The target is a CENP-V/GFA domain-containing protein from Rhodospirillales, possibly a single domain of a longer chain. The binder was a nanobody, with residues numbered sequentially along the chain.

Target sequence: MSEGFLTGRCACGAFRYCFDPTGAVTDYCHCETCRRWSGAPVTAWAQVPRDRFEILAGTTKTFRSSPAAERHFCPECGSPVYMSGGDTIGIMLGTVDDASGLSPTAHGFETARLAWLHIEDGLPRWPKAPPYDEK

Starting nanobody: QVQLQESGGGLVQPGGSLRLSCAASGSDISSKAIGWYRQAPGKQREQVATISTFGVVFYADSVKGRFTISRDNAKNTVYLQMNSLKPEDTAVYYCNARDKGWPSDRGGSWGQGTQVTVSS

Backbone model:
């Protein structure tokens, strides 16, 4: 087992990946697209450069949710697993085998948050995407 | 462009061992994920094992505990050690090399394959 790398998979195990989490940007996303795609009231993500992400097994089916973003899910079980765009991979934290070191650092799209969902963490909350992508 | 050549196949009795090699030329495999696949007559090609550029390994359930994938970047070669071979392991074995960060359903370079036959 390699030190410093994390692994993940879809629910059925047909799709498996690994990634280098060094410098990952982690956040919650409350936006409607993420909610509808995942079926969950909020999603959590780790963003890494494309060259830190590798597929170990299986393939995904894709949904292009915008000109810049392609969402990947397992064709066997339907699990949302990651999003690709440009030089960045966004990994669904719920698919990571051990995400204990990847706690979110901000909330994105706070204006779209479901009013009954309370996450009392004191983190920065942005009305749209957190500014990390611009830095 | 990477070019791959498999070797080490042959005829072996059940319970025997073979070591397959996937020698690469034209490009350095240290930047590539390498996988072993196999295809028996009349069947779909199936993934057997993968080793990432970071050394993370994957094995199909049917070979776990019996097969070991390893990488020697200095020799630009990936190996598949196959122990406790069974007649069901009979197939042409292929290696495949893919660039990291590109989770393509297509692409990468394939070798021409090496035959493994486990006699019953």
């Amino acid at each position: 087992m390699s030190e410093g790398f994390l692994t993940g998979r879809c629910a059925c195990g047909a799709f498996r990946y690994c990634f280098d989490p060094t410098g990952a940007v982690t956040d919650y996303c409350h936006c409607e697209t993420c909610r509808r795609w995942s079926g969950a009231p909020v999603t959590a993500w780790a963003q890494v450069p494309r060259d830190r992400f590798e597929i170990l097994a299986g393939t995904t089916k894709t949904f292009r949710s915008s000109p810049a973003a392609e969402r990947h899910f397992c064709p066997e079980c339907g699990s949302p697993v990651y999003m690709s765009g440009g030089d960045t991979i966004g990994i669904m934290l719920g698919t990571v085998d051990d995400a204990s070191g990847l706690s979110p650092t901000a909330h994105g799209f706070e204006t779209a948050r479901l009013a009954w969902l309370h996450i009392e963490d004191g983190l920065p909350r942005w009305p749209k995407a957190p500014p990390y992508d611009e830095k | 462009q990477v070019q791959l050549q498999e070797s080490g196949g042959g005829l072996v009795q059940p319970g025997g061992s073979l070591r397959l090699s996937c020698a690469a030329s034209g490009s350095d495999i240290s930047s590539k994920a390498i996988g072993w696949y196999r295809q028996a007559p009349g069947k779909q090609r199936e993934q057997v094992a993968t080793i990432s550029t970071f050394g993370v390994v994957f094995y199909a359930d049917s070979v776990k505990g019996r097969f070991t994938i390893s990488r020697d970047n200095a020799k630009n070669t990936v190996y598949l050690q196959m122990n406790s071979l069974k007649p069901e392991d009979t197939a042409v074995y292929y290696c495949n090399a893919r660039d990291k960060g590109w989770p393509s359903d297509r692409g990468g370079s394939w070798g021409q394959g090496t035959q493994v036959t486990v006699s019953s």

The target's site centered on the strand from F53 to A57, flanked by helical R50 and D51, strand residues R16 and C18, and loop residue F5. The starting nanobody met it mainly through CDR2 and CDR3. All structures were computed, and every effect came from comparing modelled interfaces, not from measurement.

## Design 1: D105Y

The complex with the binder bearing D105Y was predicted to be about as tight as the starting one. The CDR3 aspartate had rested against target T59, while the tyrosine found no lasting partner, suggesting that this contact mattered little. The starting nanobody remained the current lead.

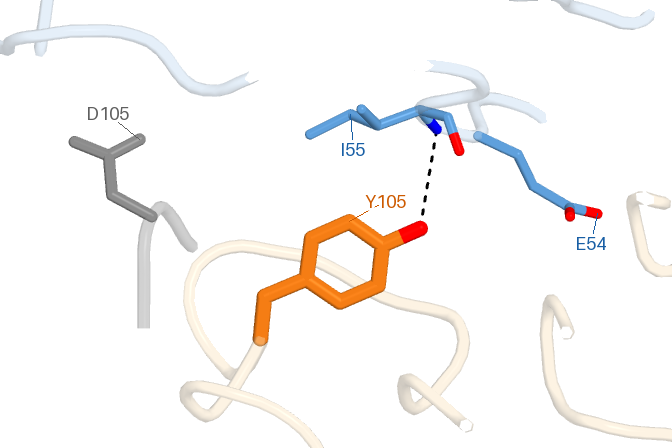
D105Y near target E54 and I55, with the old binder laid onto the new pose, the old side chain gray, the new one orange and target residues blue. Only one of the repeated predictions is pictured each time, with dashes for its possible hydrogen bonds; the description keeps to bonds found in a majority of the models.

## Design 2: K100P and S104P

Per the model, K100P with S104P probably raised affinity. Binder P100 lost the lysine's hydrogen bond to the target D51 backbone but still lay against D51 and E54, while position 104 made no steady contact before or after. Elsewhere, binder R106 gained a salt bridge to target E70, and binder F58 reached target L56. Prolines restrict the backbone and may have steadied CDR3, though neither edit was tested alone. This design became the current lead.

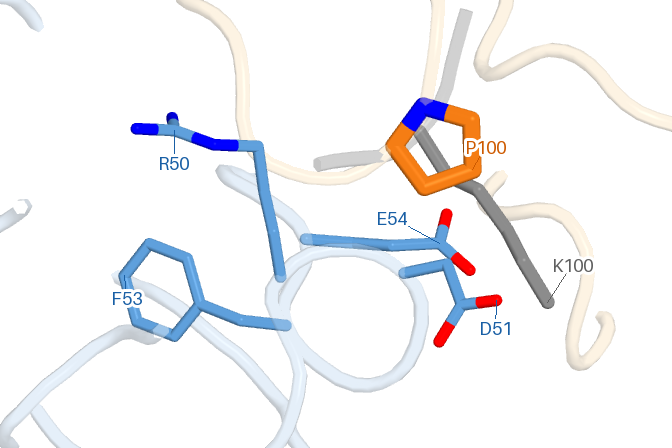
K100P beside target R50, D51, F53 and E54.

## Design 3: F54Y and P103A

F54Y and P103A together greatly weakened predicted binding. In CDR2, binder F54 had nestled among target F5, C18, F19, R52 and E54. The tyrosine kept only F5 of these and hydrogen-bonded to the target D51 backbone, perhaps repositioning the ring to satisfy its hydroxyl. In CDR3, A103 only grazed target I55, which the proline had leaned on. Either edit could have been responsible, and neither was kept.

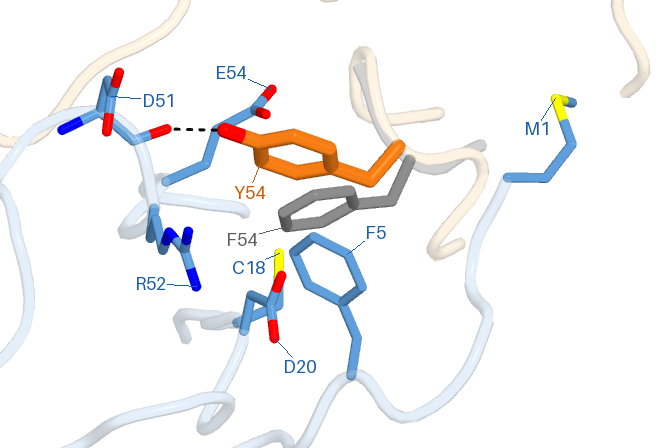
F54Y among target F5, C18, D20, D51, R52 and E54.

## Design 4: F58W

With F58W, the modelled complex was likely tighter than with the current lead. The CDR2 phenylalanine had touched target R16, L56 and A57, whereas the larger tryptophan touched only A57, so the contacts do not explain the gain. The edit was carried forward.

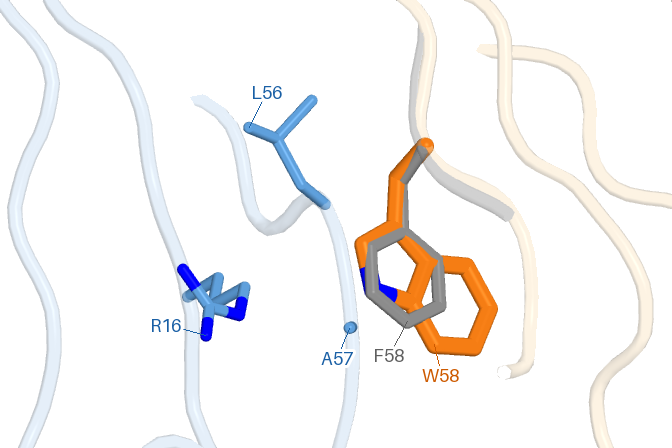
F58W beside target R16, L56 and A57.

## Design 5: P100E and R106N

According to the model, P100E with R106N probably lowered affinity sharply. Binder E100 lost contact with target D51 and E54, plausibly repelled by their like charges, and N106 lost the salt bridge to target E70. Binder G101 also lost its backbone hydrogen bonds to target R50 and F53, suggesting that the loop had shifted. Both edits were dropped.

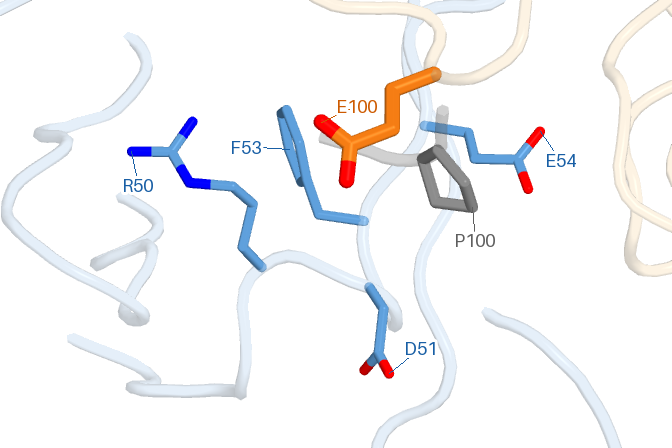
P100E near target R50, D51, F53 and E54.

## Design 6: S52A and F54V

S52A and F54V in CDR2 left predicted binding essentially as it was. Binder A52 touched target E54, as the serine had. Binder V54 kept target F5 but gave up the ring's wider reach, including C18 and D20, which was apparently dispensable here. The current lead stood.

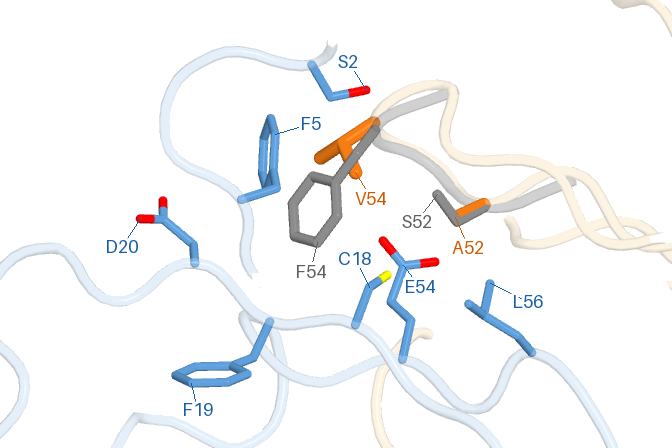
F54V and S52A near target F5, C18, D20, E54 and L56.

## Design 7: T50N and V56T

The complex bearing T50N and V56T was predicted to be looser than the current lead's. Binder N50 lost the threonine's hydrogen bond to the target L56 backbone. Binder T56 still touched target L56 but no longer F5 or C18. Threonine resembles valine in shape, but its hydroxyl may suit that nonpolar patch poorly. Neither edit was retained.

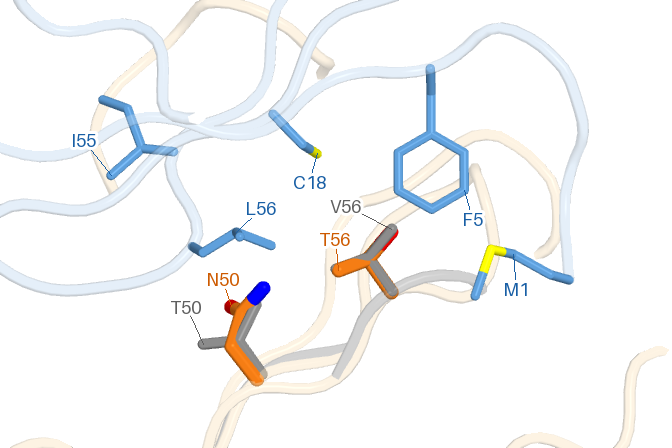
V56T and T50N beside target F5, C18, I55 and L56.

## Design 8: A33T and W102Y

Per the model, A33T with W102Y probably boosted affinity. In CDR1, binder A33 had only brushed target E54, whereas threonine hydrogen-bonded to it. In CDR3, Y102 lay against target R50 as the tryptophan had, and added a hydrogen bond to it. Each new hydroxyl thus found a charged partner, a plausible source of the shared gain. This design became the current lead.

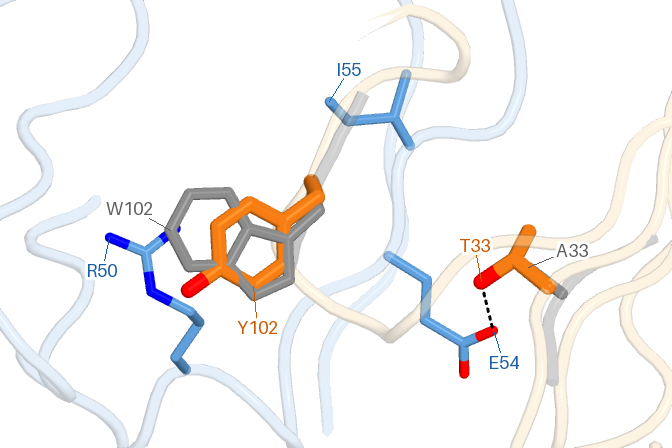
W102Y and A33T with target R50, E54 and I55.

## Design 9: T50V and G101K

T50V and G101K weakened computed binding substantially. Binder V50, lacking a hydroxyl, lost the hydrogen bond to the target L56 backbone. Binder K101 touched target R50 but lost glycine's backbone bonds to R50 and F53. The loop may need glycine's conformational freedom, and lysine also brought positive charge beside an arginine. The pair was discarded.

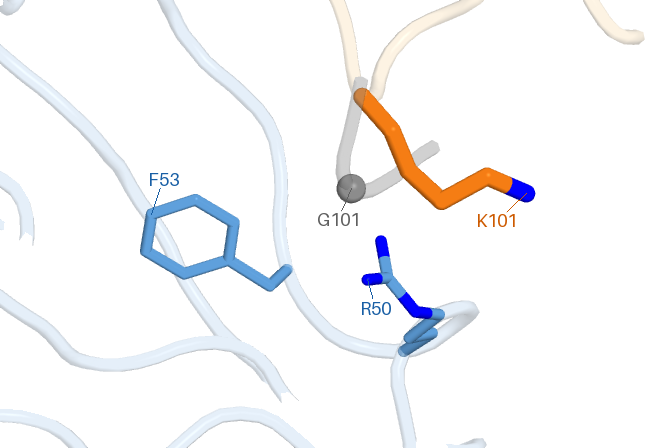
G101K beside target R50 and F53.

## Design 10: F54V and R106K

With F54V and R106K, the modelled complex was likely no different in strength from the current lead's. Binder V54 again held target F5, while losing D20. Binder K106 kept the positive charge but scarcely reached target E70, so the salt bridge appeared inessential in this combination. Neither edit was adopted.

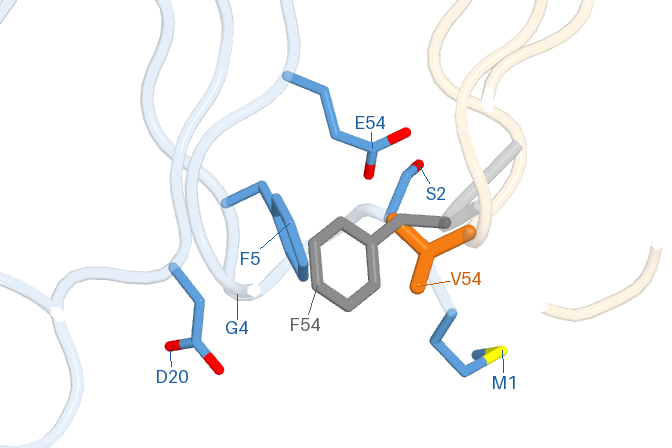
F54V near target F5, D20 and E54.

## Design 11: S52V and F54Y

The model indicated that S52V with F54Y probably lowered affinity. Binder V52 pressed against target C18 and E54, which serine had only skimmed, and binder Y54 kept target F5 while trading D20 for E54. Crowding at 52 or an awkward hydroxyl at 54 could have been the cause. Both edits were dropped.

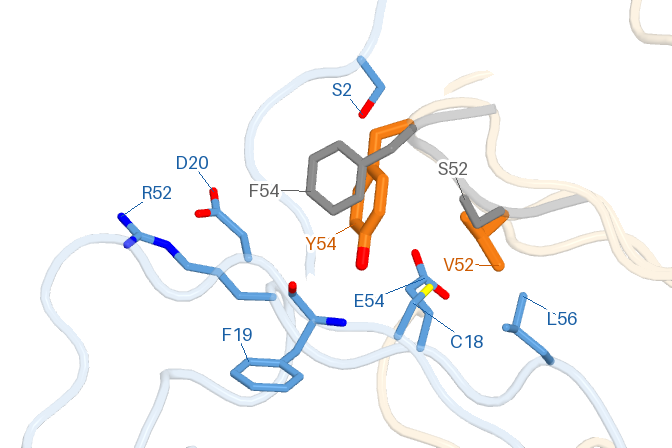
F54Y and S52V among target C18, D20, R52, E54 and L56.

## Design 12: S52A and R98V

S52A and R98V left predicted binding about the same. Binder A52 settled against target E54. In CDR3, V98 lost the arginine's hydrogen bond to the target I55 backbone, suggesting that this bond was expendable. The current lead was unchanged.

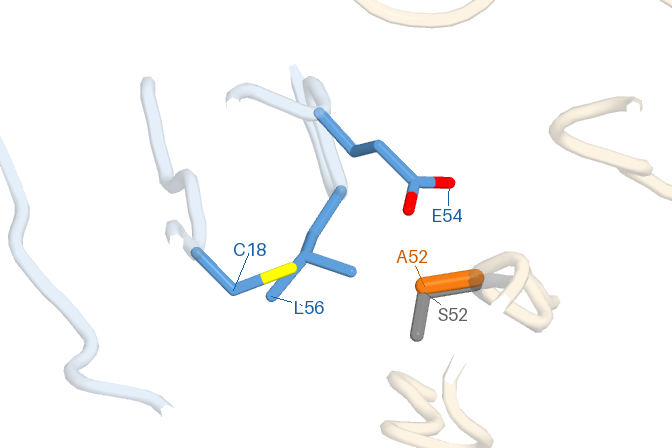
S52A beside target C18, E54 and L56.

## Design 13: P103W and R106Y

The complex bearing P103W and R106Y was predicted to be looser than the current lead's. Binder W103 kept target I55 and extended to T60 and H72, while Y106 lost the salt bridge to target E70. The added surface may not have repaid the loss of proline's rigidity or of the positive charge. Neither edit was kept.

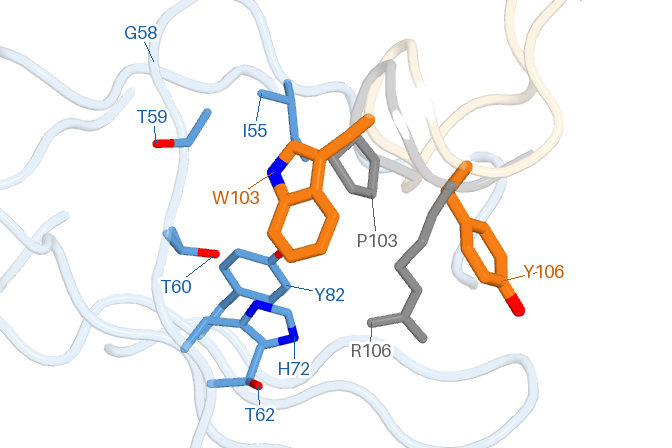
P103W and R106Y near target I55, T60, H72 and Y82.

## Design 14: I34V and W58Y

Per the model, I34V with W58Y probably did not alter affinity. Binder position 34, in CDR1, stayed clear of the target. Binder Y58 added target R16 and L56 to the tryptophan's A57 contact, while binder Y102 lost its hydrogen bond to target R50. These changes may have offset each other, and the current lead stood.

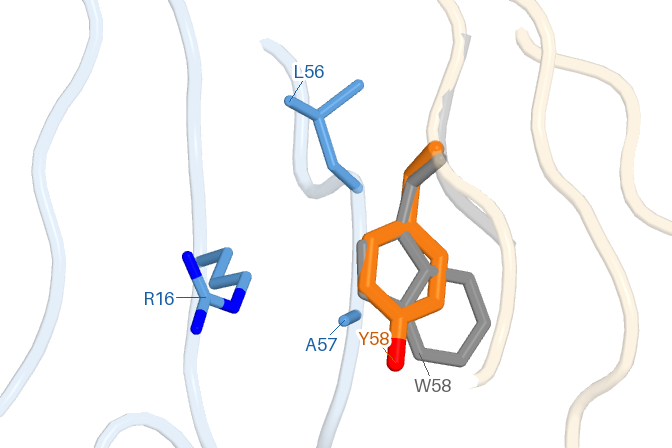
W58Y beside target R16, L56 and A57.

## Design 15: S52Y and P100V

S52Y and P100V severely weakened predicted binding. The model could not place this binder reliably, so its contacts could not be interpreted. Tyrosine may have been too large for serine's spot by target C18, E54 and L56, or valine may have loosened CDR3 beside target D51. Both were discarded.

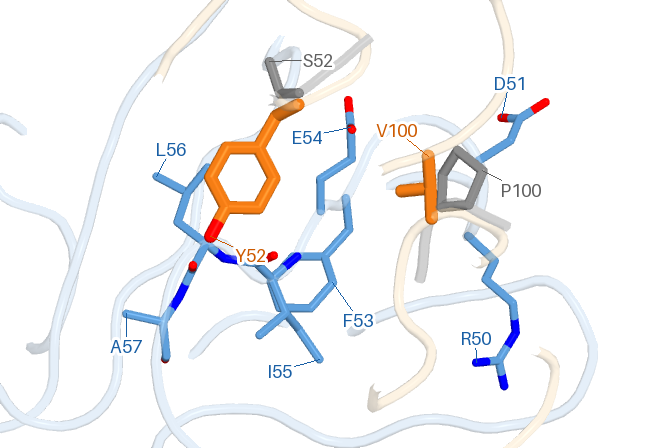
S52Y and P100V, with the variant laid onto the earlier design's pose, near target R50, D51 and the strand from F53 to A57.

## Design 16: W58Y and G101Y

With W58Y and G101Y, the modelled complex was likely much looser than with the current lead. Binder Y58 touched target R16 as well as A57. Binder Y101 lay against target R50 and D51 and bonded to the D51 backbone, but lost glycine's bonds to R50 and F53. Because W58Y had been tolerated in design 14, G101Y was the likelier cause. Neither edit was kept.

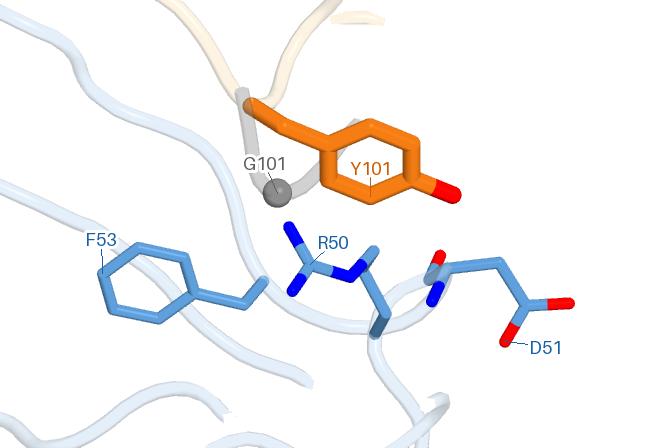
G101Y beside target R50, D51 and F53.

## What the predictions favor

The best overall was design 8, carrying A33T, F58W, K100P, W102Y and S104P. It was predicted to bind far better than the starting nanobody, with a confidently modelled interface.

Final nanobody: QVQLQESGGGLVQPGGSLRLSCAASGSDISSKTIGWYRQAPGKQREQVATISTFGVVWYADSVKGRFTISRDNAKNTVYLQMNSLKPEDTAVYYCNARDPGYPPDRGGSWGQGTQVTVSS

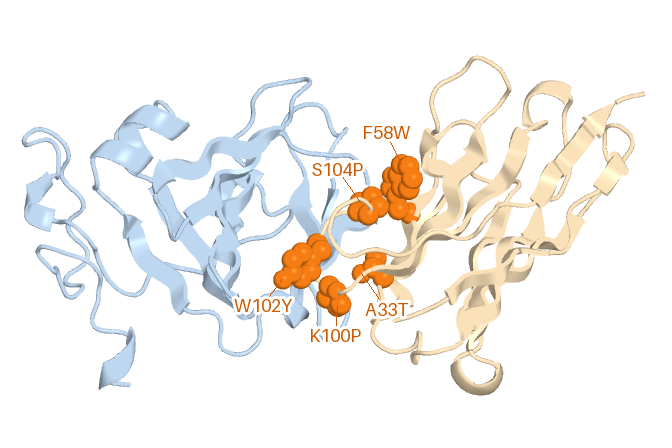
The whole final complex, with the target pale blue, the binder pale orange and side chains that differ from the start as orange spheres.

The predictions favored a binder that hydrogen-bonds to the target's exposed backbone from R50 to G58. Binder G101 and T50 stood out, since every design replacing either lost those residues' bonds and fared worse, though always alongside another edit. Binder Q47 and T53 also bonded along this stretch but were never varied.

Around that core, the model favored hydroxyls at binder T33 and Y102, facing target E54 and R50, and nonpolar side chains at binder 54 and 56, facing target F5. Phenylalanine or valine served at 54. Tryptophan outperformed phenylalanine at binder 58, where tyrosine also appeared acceptable. In CDR3, the preferred designs kept prolines at 100, 103 and 104 and a positive residue at 106.

The changes to avoid, all inferred from paired edits, were binder side chains larger than serine at 52, tyrosine at 54, a polar residue at 56, an acid at 100 and bulk at 101. Touching more of the target did not by itself bring tighter predicted binding.